Nanobody substitutions against an Adlercreutzia RyR domain-containing protein

The target is a RyR domain-containing protein from Adlercreutzia, possibly a single domain of it.

Target sequence: MLPFSYSCAAFTASEVECLAILEHRRWLRERQHAGWRYGVMKDVATKRSPYLVPWEELPDRAKEWNRSAVRSIPSLLASVNLAVVK

Starting nanobody, numbered sequentially along the chain: DVQLVESGGGLVQAGGSLRVSCAASGRTSSILASGWFRQAPGKEREFVAAIASPYDDEYYADSVKGRFTISRDSAKNTVYLQMNSLKPEDTAVYYCAASKYYLYLLISRAGVYNYWGQGTQVTVSS

Folding the sequences together gives this model.
Amino acid sequence: MLPFSYSCAAFTASEVECLAILEHRRWLRERQHAGWRYGVMKDVATKRSPYLVPWEELPDRAKEWNRSAVRSIPSLLASVNLAVVK
Amino acid sequence: DVQLVESGGGLVQAGGSLRVSCAASGRTSSILASGWFRQAPGKEREFVAAIASPYDDEYYADSVKGRFTISRDSAKNTVYLQMNSLKPEDTAVYYCAASKYYLYLLISRAGVYNYWGQGTQVTVSS
């Protein structure tokens, strides 16, 4: 078990961007496999989401949601005594 | 920091419906997941439902799928749990929880939720 004083390295800005794009693409594949398709409004009953678009078409707010998710990963791992090793 | 306040608990007959609410205040922009856990006396707290960034994907425990619906009103910083077709075994204190972490694979793990409400009692009579 890593001691609590062992800190995880934060991702650089370019790493965050790359991982955010990859996370969105992972999400797209999972949603499409589960039968979800694009729709102008989210609708769980018909499996529609407005975010089922390529990264380049995401609104800036949605891109930032993915970046925030990626930024949280090192601290989440640290909370269970794990680390990102590069 | 983030404070969570539940409301809407109460007594309801089996087969009935109830909606509980969780209002968040403080640094709510740091929240990446919100959810509900419940605890009956003498039992461990168990996962009920969650809604998570980035896209408000919904997650449910098997015991509540098809009966409970989680939703979020971002403008009000409020998360709702609509509970339909209630059973006596749904009787518990319902806790709102929130996390600053991306929780996709860990969404049901209470230990990764950073903020907790005080709980609201739901009692389902037979």

Every structure here is computed, and every statement about binding is inferred from those models rather than measured.

The first mutant carries Y55F, in CDR2 of the nanobody. In the parent, the best design so far, Y55 hydrogen bonds to the target's H24 and N66 and packs against H24, W27, Y51 and W65. The mutant is far inferior by the score and has no reliable binding pose. Phenylalanine keeps the ring but lacks the hydroxyl, which suggests that this largely aromatic pocket also needs a hydrogen-bonding group.

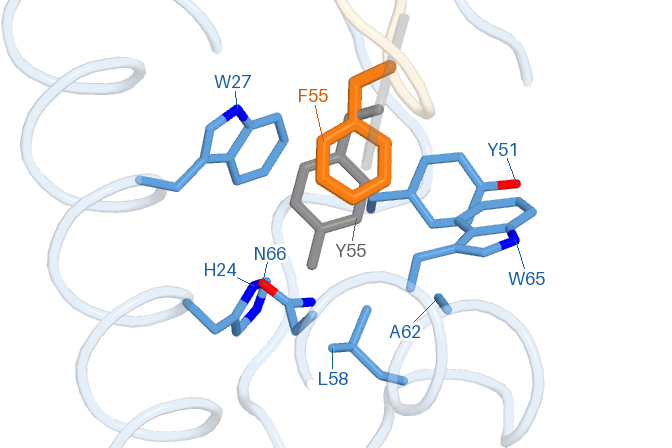
Y55F, with the old side chain in gray, the new one in orange and target residues, including H24, W27, Y51, W65 and N66, in blue. Dashes in these pictures mark polar contacts in a single prediction; a bond that most other predictions lack is treated as absent in the text.

Y101L and L106F come together in CDR3. Y101 lies against the target's S75, L76 and S79, and L106 against L76. This pair is expected to be a weaker binder than the parent. L101 no longer reaches S79, while F106 extends to the target's V80. These small shifts do not explain the decline, and neither substitution can be blamed alone.

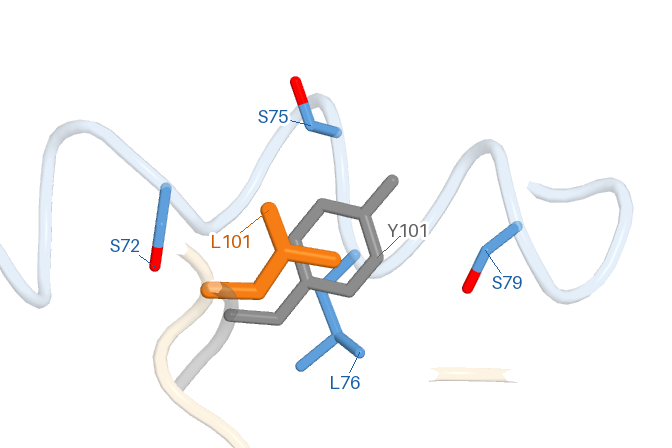
Y101L near target residues S72, S75, L76 and S79.

Y55T puts a small polar residue in place of the tyrosine that bonds to the target's H24 and N66. By the score it is far inferior, and no dependable pose emerges. Threonine has a hydroxyl, but is probably too short to reach those partners or fill the space among the target's aromatic rings.

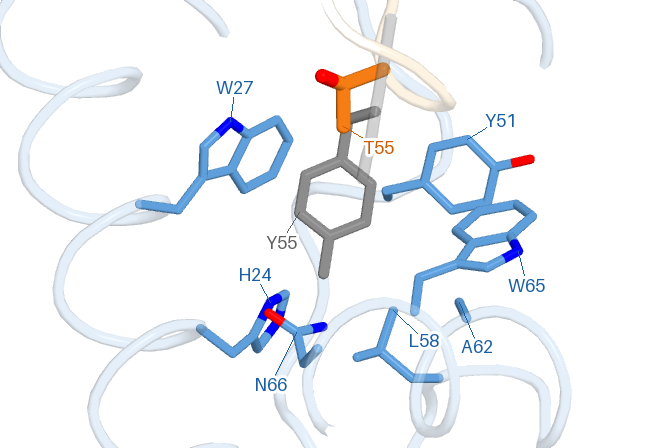
Y55T among target residues H24, W27, Y51, W65 and N66.

Y102H alters a CDR3 tyrosine that hydrogen bonds to the target's E23, packs against E23 and A69, and bonds to S72 through its backbone. A much weaker binder is expected. The mutant cannot be placed on the target with confidence; perhaps the smaller, more polar ring cannot reproduce tyrosine's reach and packing.

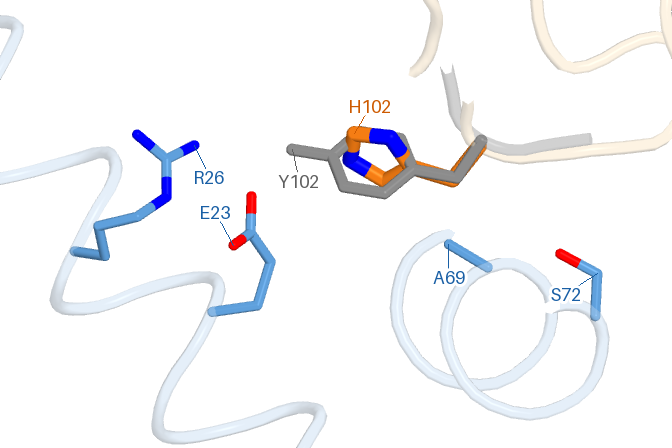
Y102H with target residues E23, R26, A69 and S72.

Y55W enlarges the ring that sits among the target's H24, W27, Y51 and W65. It proves far inferior by the score, again without a trustworthy pose. Tryptophan is wider than tyrosine and holds its hydrogen-bond donor elsewhere, so aromatic character alone seems insufficient.

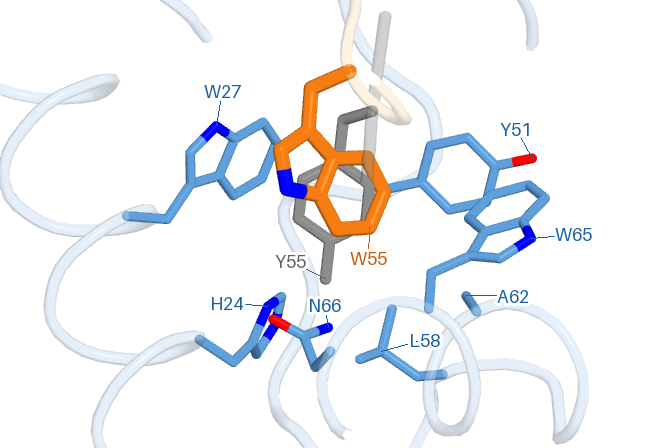
Y55W among target residues H24, W27, Y51, W65 and N66.

P54F replaces a CDR2 proline resting on the target's W65 and N66. The mutant is expected to bind more weakly. F54 keeps W65 but trades N66 for S68 and A69. The nanobody's D56 and D57 gain packing on the target's K42 and W27, while its Y102 loses E23 and A69. The bulky ring may be crowding the surface that Y102 uses.

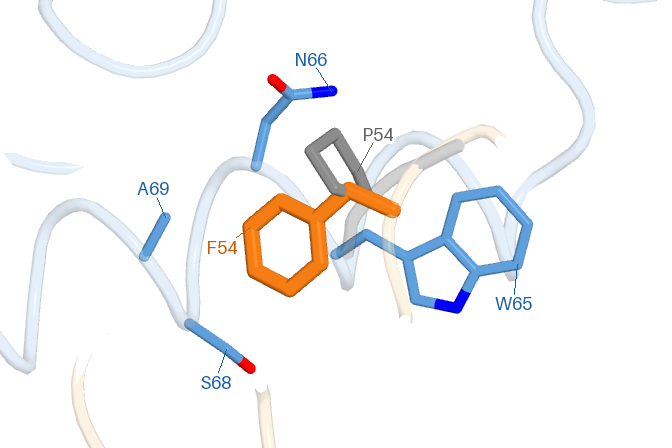
P54F beside target residues W65, N66, S68 and A69.

S53R lengthens a CDR2 serine that has no consistent contact with the target. This mutant is superior by the score and becomes the parent. R53 lies against the target's W65, and the nanobody's L32 picks up A69, although Y101 lets go of S79. A long side chain plausibly helps by covering a tryptophan that serine cannot reach.

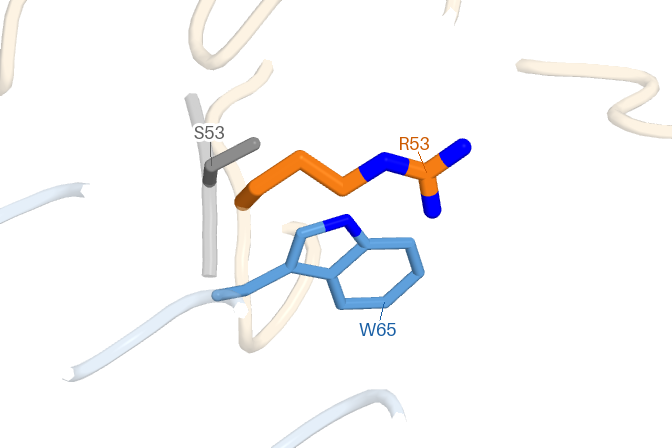
S53R next to the target's W65.

Y55E introduces an acid where tyrosine now bonds to the target's H24 and N66 and packs against H24, W27 and Y51. It is expected to be a far weaker binder, and its pose is uncertain. Glutamate lacks the ring, and burying its charge in this pocket is probably costly.

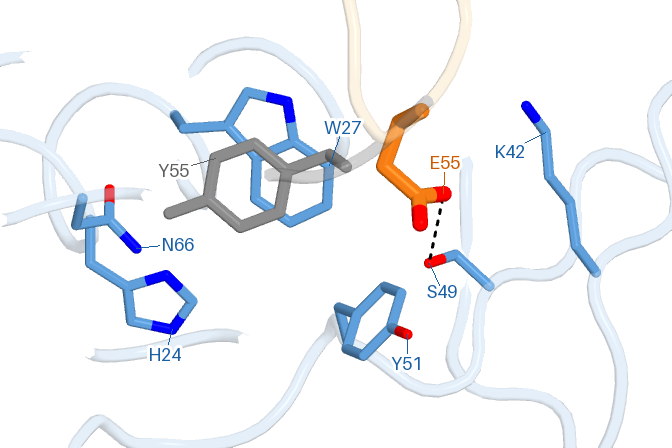
Y55E with target residues H24, W27, K42, Y51 and N66.

Y101G and G111A are made together in CDR3. Y101 packs against the target's S75 and L76, whereas G111 makes no lasting contact. The pair is expected to be a stronger binder, and both substitutions are carried forward. G101 only grazes S72 and L76, and A111 grazes S79 and V80. More happens nearby: the nanobody's L103 gains the target's I73, and its L106 and R109 gain V80, while Y102 gives up E23. The loop may settle differently against the hydrophobic helix surface, but the credit cannot be assigned to either substitution.

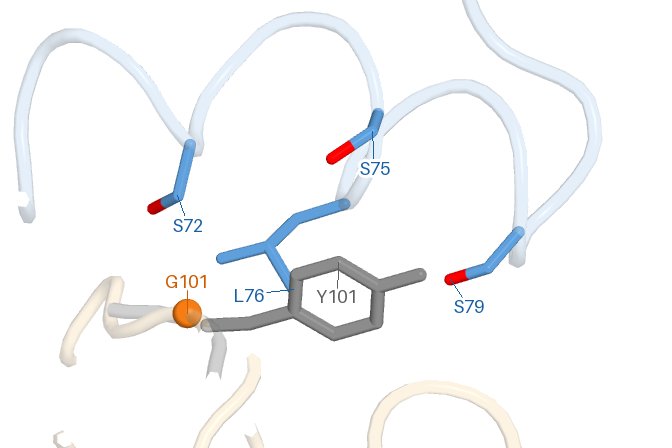
Y101G near target residues S72, S75, L76 and S79.

D57I removes a CDR2 aspartate that hydrogen bonds to the target's W27. The score marks it as inferior. I57 packs against W27 instead, and the nanobody's P54 gains the target's A62. Hydrophobic contact apparently does not make up for the lost bond, which presumably involves the tryptophan's ring NH.

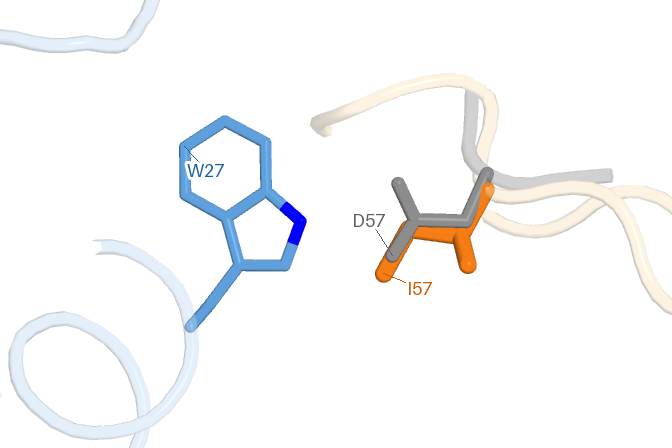
D57I beside the target's W27.

P54K puts a long, positively charged side chain where proline touches the target's W65 and N66. The mutant is expected to be a much stronger binder and takes over as the parent. K54 keeps both contacts, adds a hydrogen bond to N66, and packs against E23 while forming a salt bridge with it. The nanobody's Y55 regains W65, although L32 loses A69, and L106 and R109 lose V80. Pairing with the target's E23, which Y102 no longer engages, probably outweighs those losses and the nearby like charge of the target's R26.

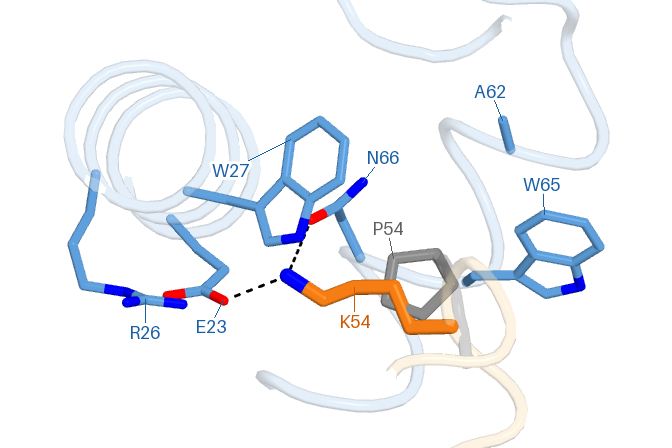
P54K with target residues E23, R26, W65 and N66.

R53L exchanges the arginine lying on the target's W65 for leucine. The two designs are about level by the score, and the parent keeps R53. Leucine packs against W65 too, suggesting that covering the ring matters more here than positive charge.

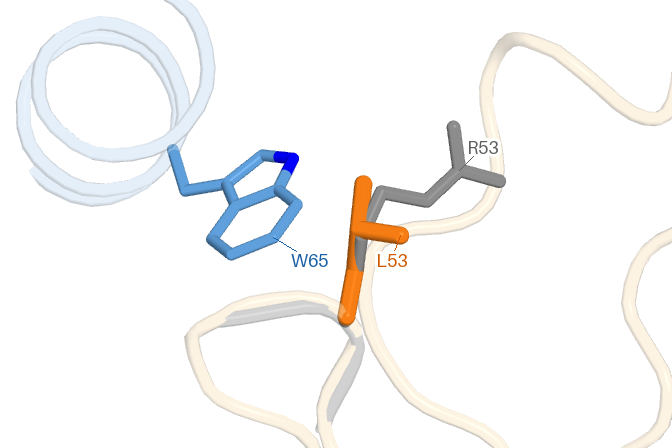
R53L next to the target's W65.

E58L replaces a CDR2 glutamate that forms a salt bridge with the target's K42. Expected binding is essentially unchanged, and E58 is retained. The new leucine only brushes the target's K42 and V44, while the backbone of the nanobody's Y55 gains a hydrogen bond to K42. Either the salt bridge contributes little or the new bond compensates.

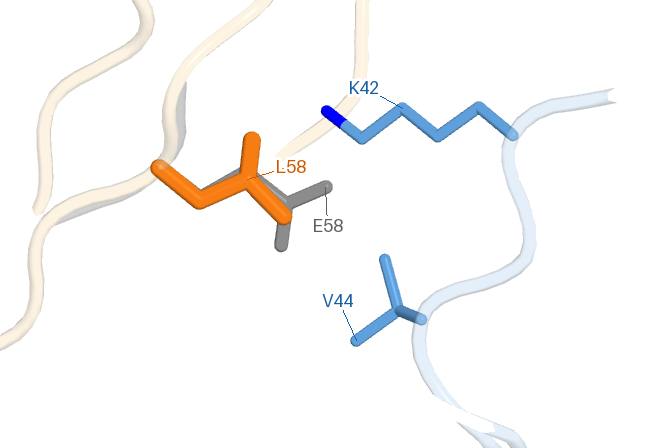
E58L near target residues K42 and V44.

K54H replaces the lysine that pairs with the target's E23, bonds to N66 and packs against W65. The result is inferior by the score. H54 hydrogen bonds to E23 and N66 and adds packing on W27, but makes no salt bridge. The nanobody's Y55 gains contacts with K42 and N66 but stops packing on H24, E58 loses its salt bridge, and Y102 loses A69. Mostly neutral histidine seems a poorer partner for E23, though these other shifts may contribute.

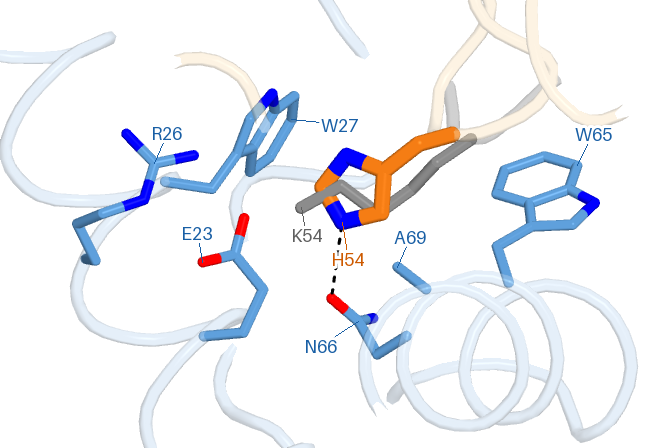
K54H with target residues E23, R26, W27, W65 and N66.

Y55W returns in the current parent, together with Y104L. Y55 occupies its pocket with bonds to the target's H24 and N66, and Y104, in CDR3, lies against the target's R26. This mutant is expected to bind far more weakly. W55 packs against W27, Y51 and W65 and makes a backbone bond to K42, but loses H24 and N66, while L104 hardly reaches R26. The nanobody's R53, K54 and D57 also lose packing, though L106 gains V80. The earlier Y55W result makes tryptophan a likely culprit, but the effect of Y104L is not isolated.

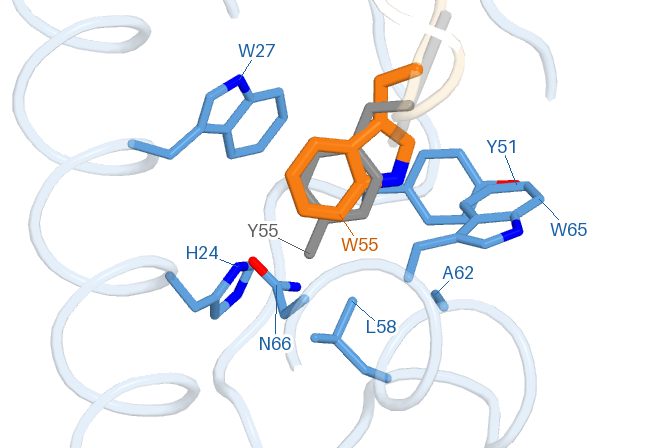
Y55W among target residues H24, W27, Y51, W65 and N66.

G101T is paired with Y102D. G101 skims the target's S72 and L76, while Y102 packs against A69 and bonds to S72 through its backbone. A weaker binder is expected. T101 packs against S72 and L76, and D102 preserves both of tyrosine's contacts, but the nanobody's K54 loses its bond to N66. An acid near the target's E23 may be unfavorable, or threonine may restrict the loop; this pair cannot separate the two.

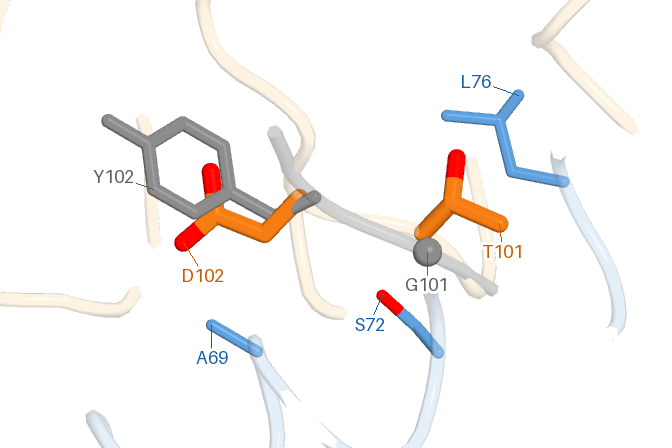
Y102D and G101T with target residues A69, S72 and L76.

K54I puts a branched hydrophobic residue in place of the lysine that engages the target's E23, W65 and N66. It is inferior to the parent by the score. I54 touches only W65, and the nanobody's Y55 loses that residue, while L106 and R109 recover V80. With neither the salt bridge nor the hydrogen bond remaining, the result supports the inference that lysine's charged tip matters.

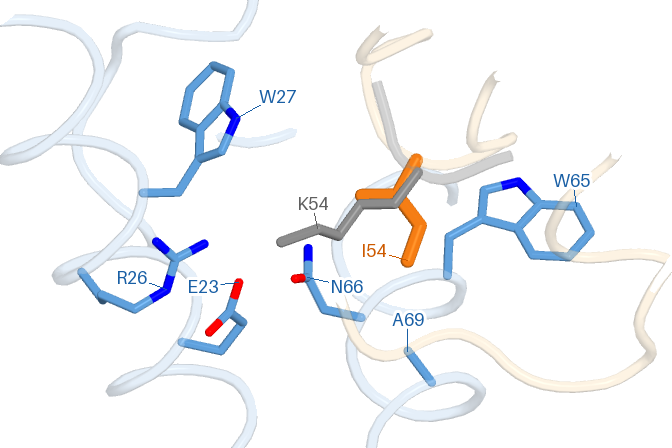
K54I with target residues E23, R26, W65 and N66.

S99F and Y102M both alter CDR3. S99 just reaches the target's L76, and Y102 contacts A69 and S72. The pair is expected to be a much weaker binder. F99 and the nanobody's L103 now pack against L76, and M102 retains A69 and the backbone bond to S72, while K54 stops packing against E23. The contacts do not account for so large a decline, and either substitution could be responsible.

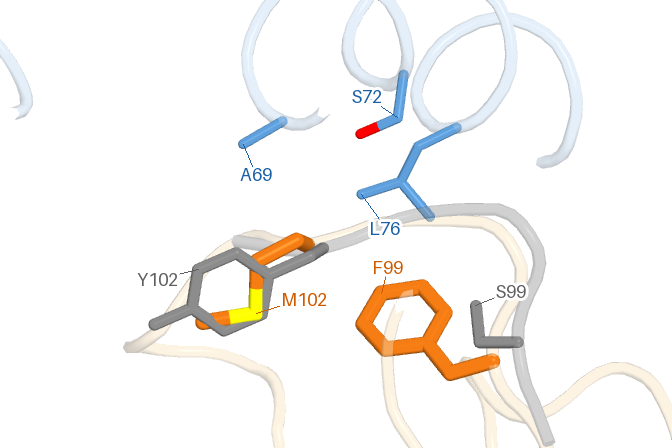
Y102M and S99F with target residues A69, S72 and L76.

D57W places a large ring where aspartate hydrogen bonds to and packs against the target's W27. By the score, this mutant is inferior. W57 spreads across the target's W27, R31 and W36 but makes no hydrogen bond. As with isoleucine, added packing seems to be worth less than the polar contact it replaces.

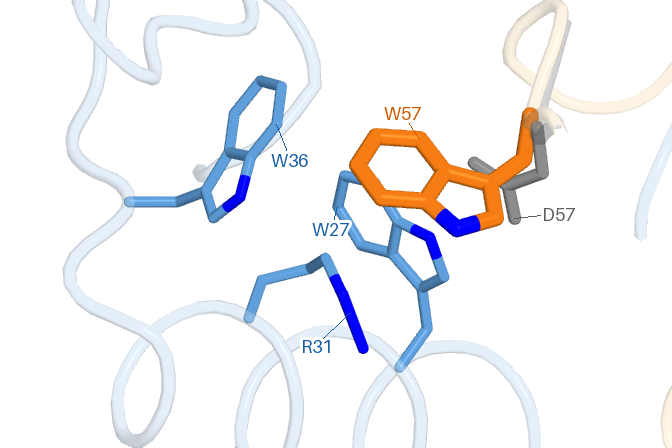
D57W beside target residues W27, R31 and W36.

The best design overall is the parent established by P54K, which also carries S53R, Y101G and G111A. It is expected to be a far stronger binder than the starting nanobody, and its interface is modelled with confidence.

Final sequence: DVQLVESGGGLVQAGGSLRVSCAASGRTSSILASGWFRQAPGKEREFVAAIARKYDDEYYADSVKGRFTISRDSAKNTVYLQMNSLKPEDTAVYYCAASKGYLYLLISRAAVYNYWGQGTQVTVSS

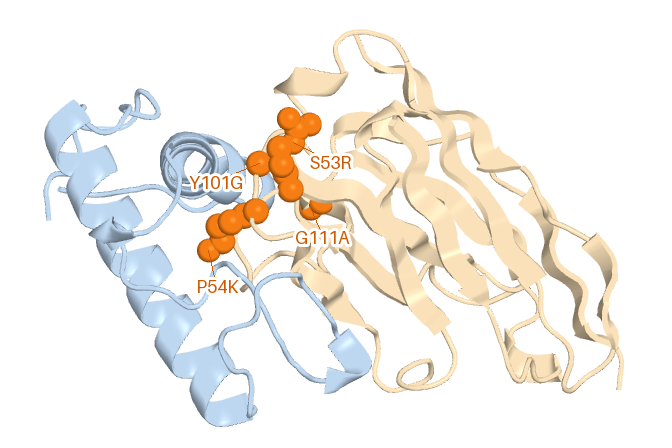
The whole final complex, with the target in pale blue, the nanobody in pale orange and the side chains that differ from the start as orange spheres.

The predictions favor a binder anchored through CDR2. Position 55 wants tyrosine, whose ring fits among the target's H24, W27, Y51 and W65 while it bonds to H24 and N66; phenylalanine, threonine, tryptophan and glutamate all fare far worse. Position 54 favors lysine, long and charged enough to pair with the target's E23 and bond to N66. Position 57 favors aspartate as a hydrogen-bond partner for the target's W27. Position 53 accepts either arginine or leucine over the target's W65, and the salt bridge from position 58 to the target's K42 appears dispensable.

In CDR3, the predictions favor keeping Y102 against the target's A69, with its backbone bonded to S72, and favor G101 and A111 as a pair. The nanobody's Y104 covers the target's R26, and L106 and V112 cover L76, although their individual contributions are untested. Avoid trading the polar contacts at positions 54, 55 and 57 for hydrophobic bulk, since extra packing on this target does not by itself predict stronger binding.